# A nanobody against a DUF2490 domain-containing protein

Target sequence: MLRTSLFLFLGILFYCNGFAQIAPPGLGETNTAGWFAFGIKQKLNKKETLQSTSFAGLGTISNPDNANLFQKPSIYVVTEEITHHFKPNWKYSLAASYRWQNKYKTAAPYELDNPKARQEIRFYGKFTYLKSFEKMAYSFTYRPELRFFYNPDFSLPEETTEFRSRLKAQIAFTVNSLKTHKIIAATEALFATNKTEQWDKLKYKESRLSLYYSIAIPKQKITLNMGYMNNILGKKFSKCVHYIAFDVVLKNPFSKK

Starting nanobody: QWQLVESGGGLVQAGGSLRLSCTASGFTFSYAYMGWYRQTAGNEREWVAWIDPDGGTSYADSVKGRFTISRDNAKNTVYLQMNSLKPEDTAVYYCAAASPLDIFNDGFDYWGQGTPVTVSS

This is the structural model for those sequences.
């Protein structure tokens, strides 16, 4: 069962779901990308309605003209998110994130640019409806976010601020009776407005389609997630970026057993 | 600390009925996903029934039409009404709860100690 599941995750894209994984950030126009993340989910109250999720992640990218997803380092992310289940099928989250993203020239030999990186401080909320059944579950999330950009020396770049409005649908299918192995698919649409001198109009920017295999190991309090994401840029699907993603989540390490 | 305590198991003749109860404490019961599982010696636990916070239910094919899961949020209790029992229903029955924060990825977080059910021919 576990062996065949491992090969299936490399297959193919389709439609819907996921929840525990730490999804990759968008890395801009490249050909392929890698994402590795580690997270901690910690329940904060005895009623188990309030949770902290802390994570750090590392992204790599190819050059635009090859498919070596480990070619060069791209992004470093740290995030703290607090989630509250306030009704049986409803939750909200508030989060802050710091990101350092290397900037590379777009022409060969694709060296670091000047400035060599962009820093970002991001604040976001999530509002989620979710429903679970014995063999499957689904969710819909609205995620407003504000992104503040800085050069490496904290001076302001030309584009200083972005607001994004994100809509995500997810579905998970359990593949075993204990619900510890899941196939998870998601689709997300991202709309943005940017400030240079003034705020421009809110416009569609990109879509993300993902497929994950998730393995919970309850005795060790960990969940492993392995997946693929296709980041489709622009209205006419003019550019697709292919991601391979892996994350590990540690569950409640600070709680007595 | 979440605690689940089953009761209502015992010995019954084939064709008879039993009602299992599982009382929960230490969490927000009305948000929990609840299930019943059963296990015979030397085998993996088998899923029997599931009930979501809204009261939506689903059942394993082997028990559809004979078993009914229900919940009483005021009493923090989930029930399994077992009718038309067969010898193959003989097992230890476990109550399980899934955390509202982790339902998609972590499976059932909490388990009772089990209540034995024996269906004699």
């Amino acid at each position: 069962m576990l062996r065949t599941s491992l090969f299936l995750f490399l297959g193919i894209l389709f439609y819907c779901n996921g929840f525990a994984q730490i999804a990759p950030p968008g890395l801009g126009e490249t050909n392929t990308a890698g994402w590795f993340a580690f997270g901690i989910k910690q329940k904060l109250n005895k009623k188990e309605t309030l949770q902290s999720t802390s994570f750090a992640g590392l992204g790599t990218i190819s050059n635009p003209d090859n498919a070596n997803l480990f070619q060069k380092p791209s992004i470093y992310v740290v995030t703290e998110e607090i989630t509250h289940h306030f009704k049986p099928n409803w939750k909200y989250s508030l989060a802050a994130s710091y990101r350092w993203q290397n900037k590379y020239k777009t022409a060969a030999p694709y060296e670091l640019d000047n400035p060599k990186a962009r820093q970002e401080i991001r604040f976001y909320g999530k509002f989620t409806y979710l429903k679970s059944f014995e063999k499957m579950a689904y969710s819909f999330t609205y995620r407003p976010e504000l992104r503040f950009f800085y050069n490496p020396d904290f001076s302001l770049p030309e584009e200083t601020t972005e607001f994004r409005s994100r809509l995500k649908a997810q579905i998970a299918f359990t593949v075993n009776s204990l619900k510890t192995h899941k196939i998870i698919a998601a689709t997300e649409a991202l709309f943005a407005t940017n400030k240079t001198e003034q705020w421009d109009k809110l416009k569609y920017k990109e879509s993300r389609l993902s497929l994950y295999y998730s393995i919970a190991i309850p005795k060790q309090k960990i969940t492993l997630n392995m997946g693929y994401m296709n980041n489709i840029l622009g209205k006419k699907f003019s550019k697709c970026v292919h991601y391979i993603a892996f994350d590990v989540v540690l569950k409640n390490p600070f709680s007595k057993k | 600390q979440w605690q689940l305590v089953e009761s209502g198991g015992g010995l019954v003749q084939a064709g008879g009925s039993l009602r299992l109860s599982c009382t929960a404490s230490g969490f927000t019961f009305s948000y929990a996903y609840m299930g019943w599982y059963r296990q015979t010696a030397g085998n993996e636990r088998e899923w029997v029934a599931w009930i979501d916070p809204d009261g939506g239910t689903s059942y394993a094919d082997s028990v559809k039409g004979r078993f009914t899961i229900s919940r009483d949020n005021a009493k923090n209790t989930v029930y399994l009404q077992m009718n038309s029992l067969k010898p193959e229903d003989t097992a230890v029955y476990y109550c399980a709860a899934a955390s509202p924060l982790d339902i998609f990825n972590d499976g059932f977080d909490y388990w009772g100690q089990g209540t034995p059910v024996t269906v004699s021919s």

The target site spans strands bearing H85, K131, S132 and K182, along with loops around E48, P88 and K179. It is rich in lysines. Residues are numbered sequentially along each chain, without an antibody numbering scheme.

All structures and outcomes here are computed, and none has been checked by experiment. Each step edits the parent, meaning the best design so far.

## CDR1 and CDR2

Step 1. What does T28->N do in CDR1?

Result: The design is predicted to bind worse. In the parent, T28 hydrogen-bonds to the backbone of target K47. Asparagine may have the wrong reach for that bond, but the variant has no reliable pose to show it.

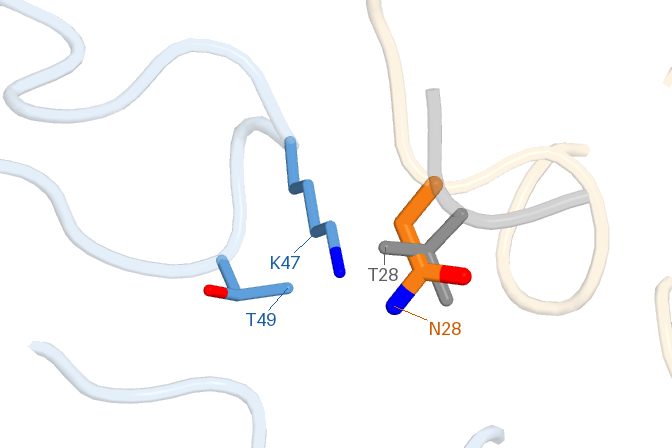
T28->N near target K47 and T49, with the old side chain gray, the new one orange and target residues blue. Each close-up shows one of several predicted models, with close polar atoms joined by dashes; a bond that most other predictions lack is treated as absent in the text.

Step 2. How does Y31->I fare in the same loop?

Result: Predicted affinity decreases sharply. Y31 rests against target T49 and H85 through P88, and hydrogen-bonds to the F86 backbone. The variant cannot be placed confidently, though isoleucine lacks both the broad ring and the hydroxyl that probably suit this patch.

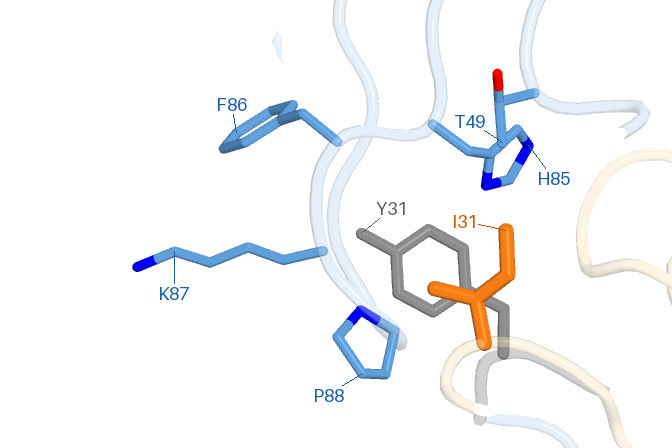
Y31->I beside target T49, H85, F86, K87 and P88.

Step 3. What follows from Y33->R, also in CDR1?

Result: The edit is predicted to be highly damaging. Y33 lies against target S132 and hydrogen-bonds to its backbone. Arginine's position is uncertain, but a positive charge may be unwelcome near target K131.

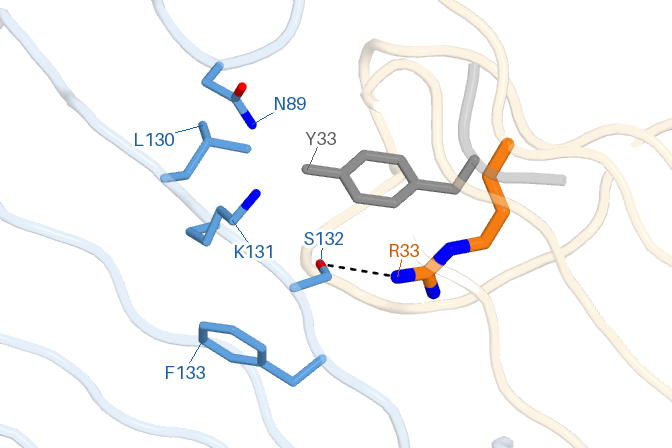
Y33->R with target N89 and L130 through F133.

Step 4. What if Y31->E in CDR1 accompanies D54->S in CDR2?

Result: The modelled interaction gets weaker. The pair removes the Y31 ring and the D54 carboxylate, which forms a salt bridge with target K131. No dependable structure emerges, and the two effects cannot be separated here.

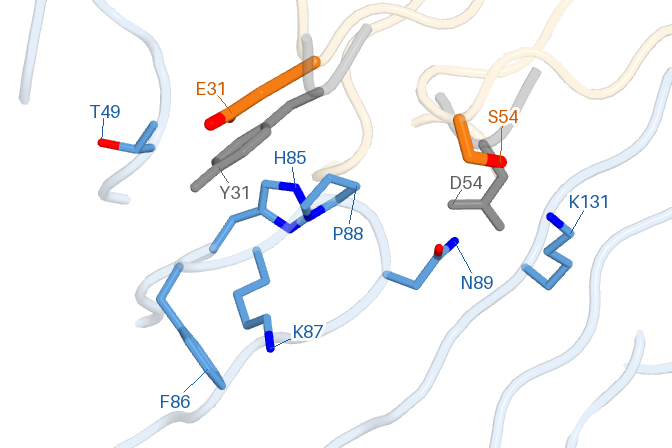
Y31->E and D54->S near target H85 through N89 and K131.

Step 5. How do D52->S and D54->G act together in CDR2?

Result: They are predicted to be deleterious. Both aspartates pair with target K131 in the parent, and neither replacement is charged. Losing that attraction is a plausible cause, although the new contacts are unresolved.

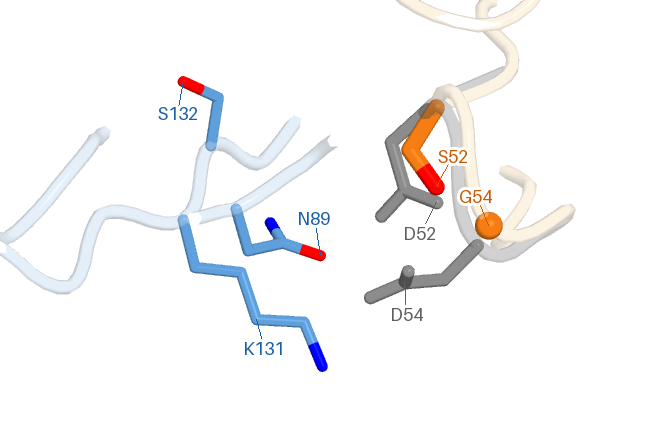
D52->S and D54->G beside target N89, K131 and S132.

## CDR3 and the CDR2 aspartates

Step 6. What does N105->Q do in CDR3?

Result: It is predicted to be neutral, so the parent stays. N105 touches target A20, whereas the longer glutamine meets target K41. The amide seems to trade one contact for another of similar value.

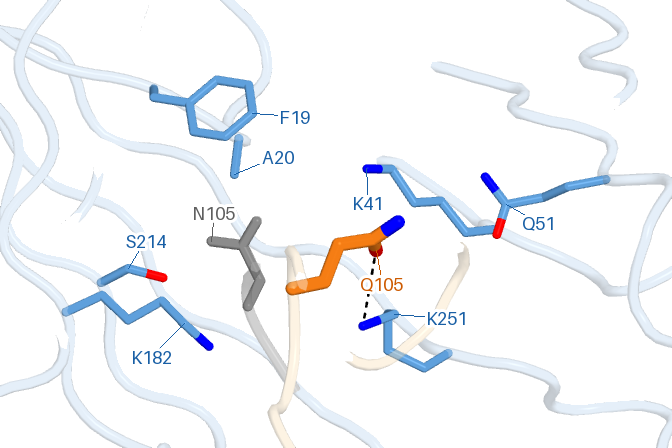
N105->Q with target residues including A20, K41 and Q51.

Step 7. What happens with D52->I and D54->N in CDR2?

Result: Predicted affinity decreases. Again the charges that pair with target K131 are gone, and the pose is uncertain. Small and larger uncharged replacements fare alike, which suggests that this loop needs some negative charge.

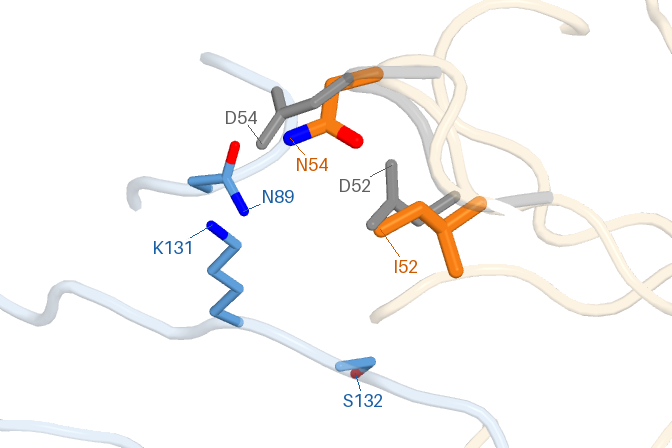
D52->I and D54->N near target N89, K131 and S132.

## CDR3 and the CDR1 tyrosines

Step 8. How does L101->F fare in CDR3?

Result: The design is predicted to bind better and becomes the parent. Phenylalanine keeps leucine's contacts with target E48, T49, Q51 and H85 and adds K43, L50 and T83. Its flat ring probably covers this surface more fully. Elsewhere, binder Y37 settles against target S177, and binder I103 against target K179.

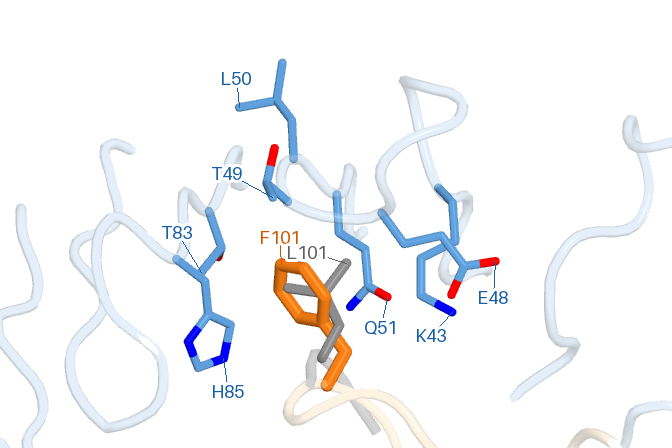
L101->F among target K43, E48 through Q51, T83 and H85.

Step 9. What does Y31->L do in CDR1?

Result: The modelled interaction gets weaker. Leucine still touches target H85, K87 and P88, but loses T49 and the hydrogen bond to the F86 backbone. Binder F101 also loses target E48. Together with the isoleucine and glutamate variants, this suggests that tyrosine's reach and hydroxyl are hard to replace.

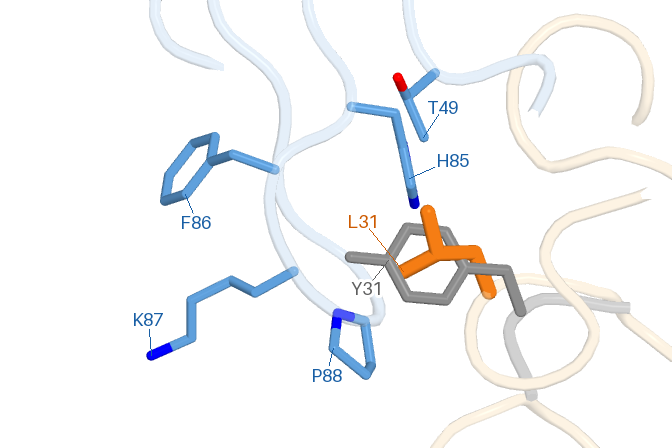
Y31->L beside target T49 and H85 through P88.

Step 10. What comes of Y33->Q in CDR1 with D109->Q in CDR3?

Result: The pair is predicted to be damaging. Q33 hydrogen-bonds to target K179 instead of lying against S132, while Q109 gives up a salt bridge to target K251. The bridge from binder D52 to target K131 also disappears. Either edit could be responsible.

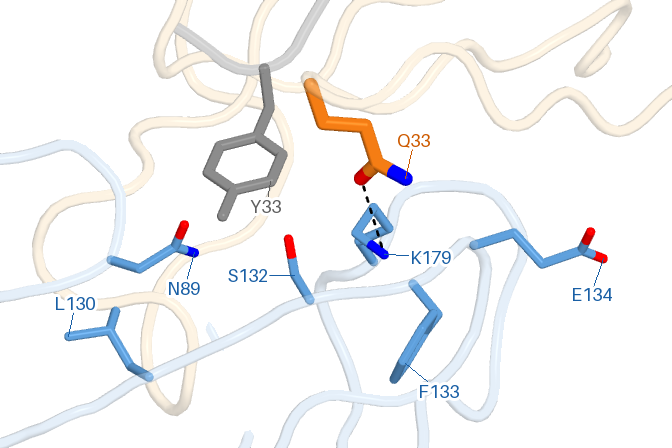
Y33->Q with target residues including S132, E134 and K179.

## CDR3 and the target lysines

Step 11. What is the effect of A98->E near the start of CDR3?

Result: Predicted affinity increases, and the edit is carried forward. Alanine makes no lasting contact, whereas glutamate hydrogen-bonds to target S132 and forms salt bridges with K179 and K182. Placing a carboxylate within reach of these lysines appears to outweigh the loss of binder F104's backbone bond to target K182.

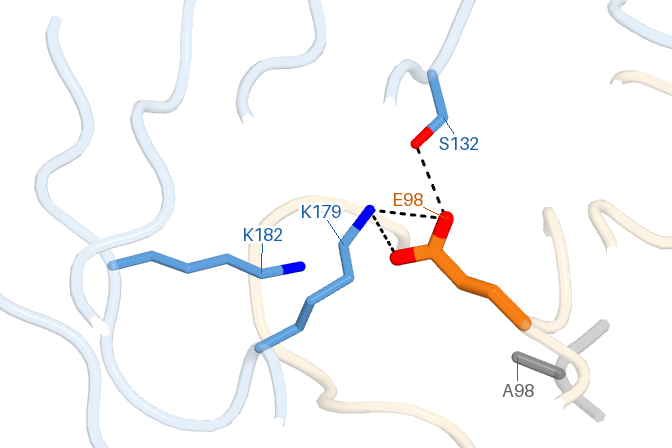
A98->E beside target S132, K179 and K182.

Step 12. How does N105->L fare further along CDR3?

Result: It is predicted to be tolerated, with no clear gain, and is not kept. In this parent N105 hydrogen-bonds to target N225 and, through its backbone, to T223. Leucine instead leans on target Q21 and K41, so the position seems to accept polar or nonpolar contacts.

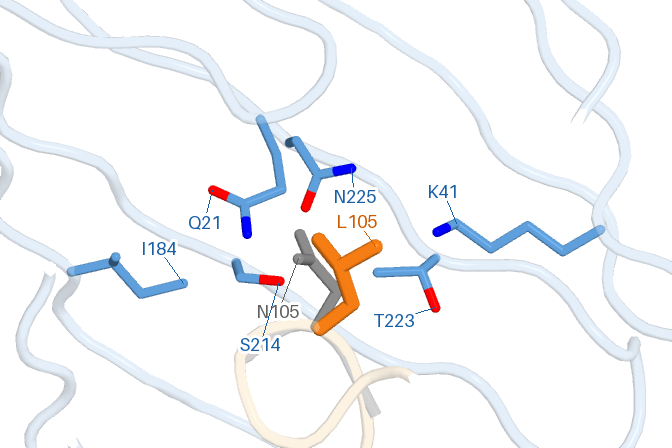
N105->L near target Q21, K41, T223 and N225.

Step 13. What do D102->Q and F108->L do together in CDR3?

Result: They are predicted to be beneficial, and both enter the parent. Position 102 exchanges a salt bridge with target K41 for a backbone hydrogen bond to K182. L108 retains phenylalanine's contact with target K179 and also nestles against L178, bonding backbone to backbone. Binder F104 and N105 gain hydrogen bonds to target Q21, while E98 loses its bridge to target K182. The loop may sit better overall, but neither edit can be credited alone.

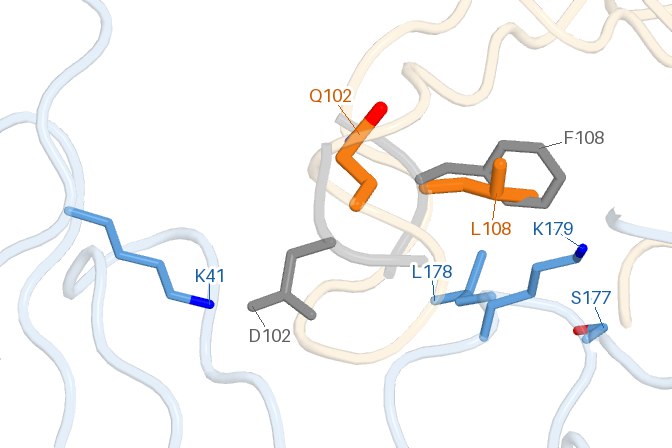
D102->Q and F108->L with target K41, S177, L178 and K179.

## The CDR2 edge

Step 14. What does D54->S do on its own?

Result: Predicted affinity is about unchanged, and the parent keeps D54. By now this aspartate only grazes target P88 and N89, and serine makes no consistent contact. This hints that binder D52 is the more important aspartate, though steps 5 and 7 use a different parent.

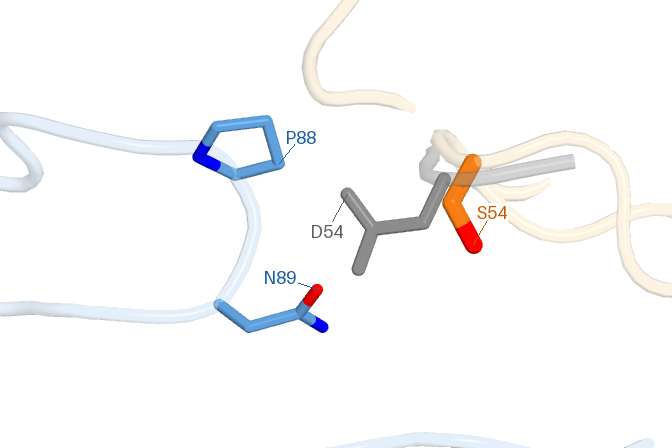
D54->S near target P88 and N89.

## Along CDR3

Step 15. What follows from E98->W?

Result: The design is predicted to bind far worse. Tryptophan removes the carboxylate that engages target S132 and K179. No trustworthy pose is available, but its bulk may also crowd a space that accommodates alanine or glutamate.

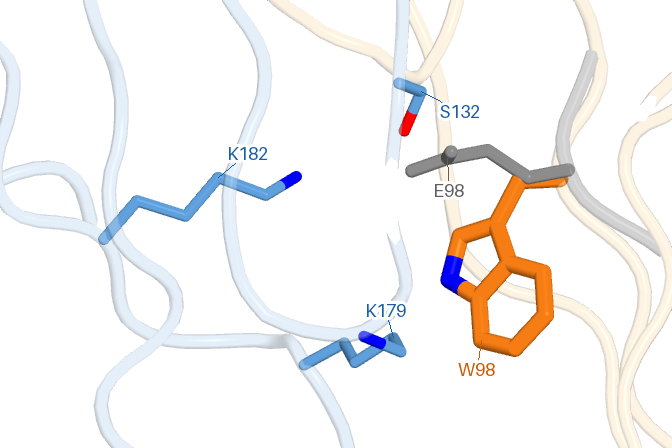
E98->W beside target S132, K179 and K182.

Step 16. How do I103->Y and L108->I fare together?

Result: The modelled interaction gets much weaker. I103 sits against target S132 with its backbone bonded to K182, whereas tyrosine merely brushes target K91. I108 keeps target K179 but loses both the packing and the backbone bond with L178. A larger ring at 103 or branching nearer the backbone at 108 could displace the loop, and this step cannot distinguish them.

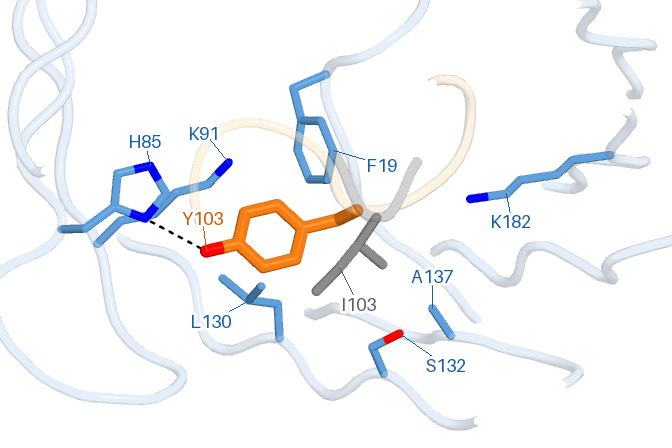
I103->Y with target residues including K91, S132 and K182.

Step 17. What happens with F101->N and G107->W?

Result: The pair is predicted to be strongly deleterious. N101 hydrogen-bonds to target H85 and the E48 backbone, but gives up the ring's broad packing. Where glycine only skims the surface, W107 presses on target T180, A216, P218, K221 and K251. Hydrogen bonds from binder Q102 to target K182 and from binder D106 to target T223 vanish. The new contacts apparently fail to repay these losses, and either edit may be at fault.

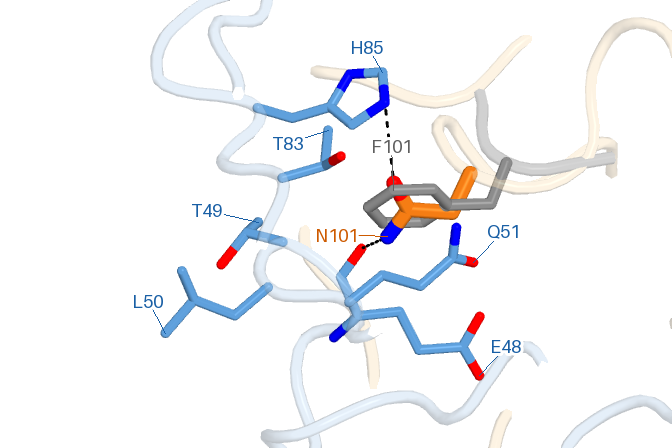
F101->N among target E48 through Q51, T83 and H85.

## The whole interface

The best design comes from step 13 and carries A98->E, L101->F, D102->Q and F108->L. It is predicted to bind far better than the start, although its modelled interface is only moderately confident.

Its sequence: QWQLVESGGGLVQAGGSLRLSCTASGFTFSYAYMGWYRQTAGNEREWVAWIDPDGGTSYADSVKGRFTISRDNAKNTVYLQMNSLKPEDTAVYYCAAESPFQIFNDGLDYWGQGTPVTVSS

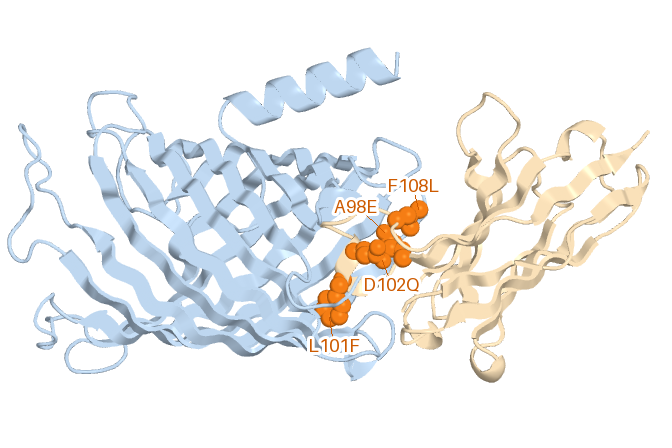
The whole complex, with the target pale blue, the binder pale orange and side chains that differ from the start as orange spheres.

## What this target wants

In the binder's CDR3, the predictions favor an aromatic ring at 101 against target T49, Q51 and H85, and glutamate at 98 near target S132 and K179. Q102 and L108 are favored as a pair, in a loop whose backbone bonds to target K182 and L178. In CDR1 and CDR2, they favor threonine at 28, tyrosines at 31 and 33, and a negative charge facing target K131, probably best supplied by D52. Binder positions 54 and 105 appear more permissive.

The predictions argue against replacing the CDR1 tyrosines, neutralizing both CDR2 aspartates or putting tryptophan at 98. They also favor keeping I103 and G107, although large rings at those positions are tested only alongside other edits.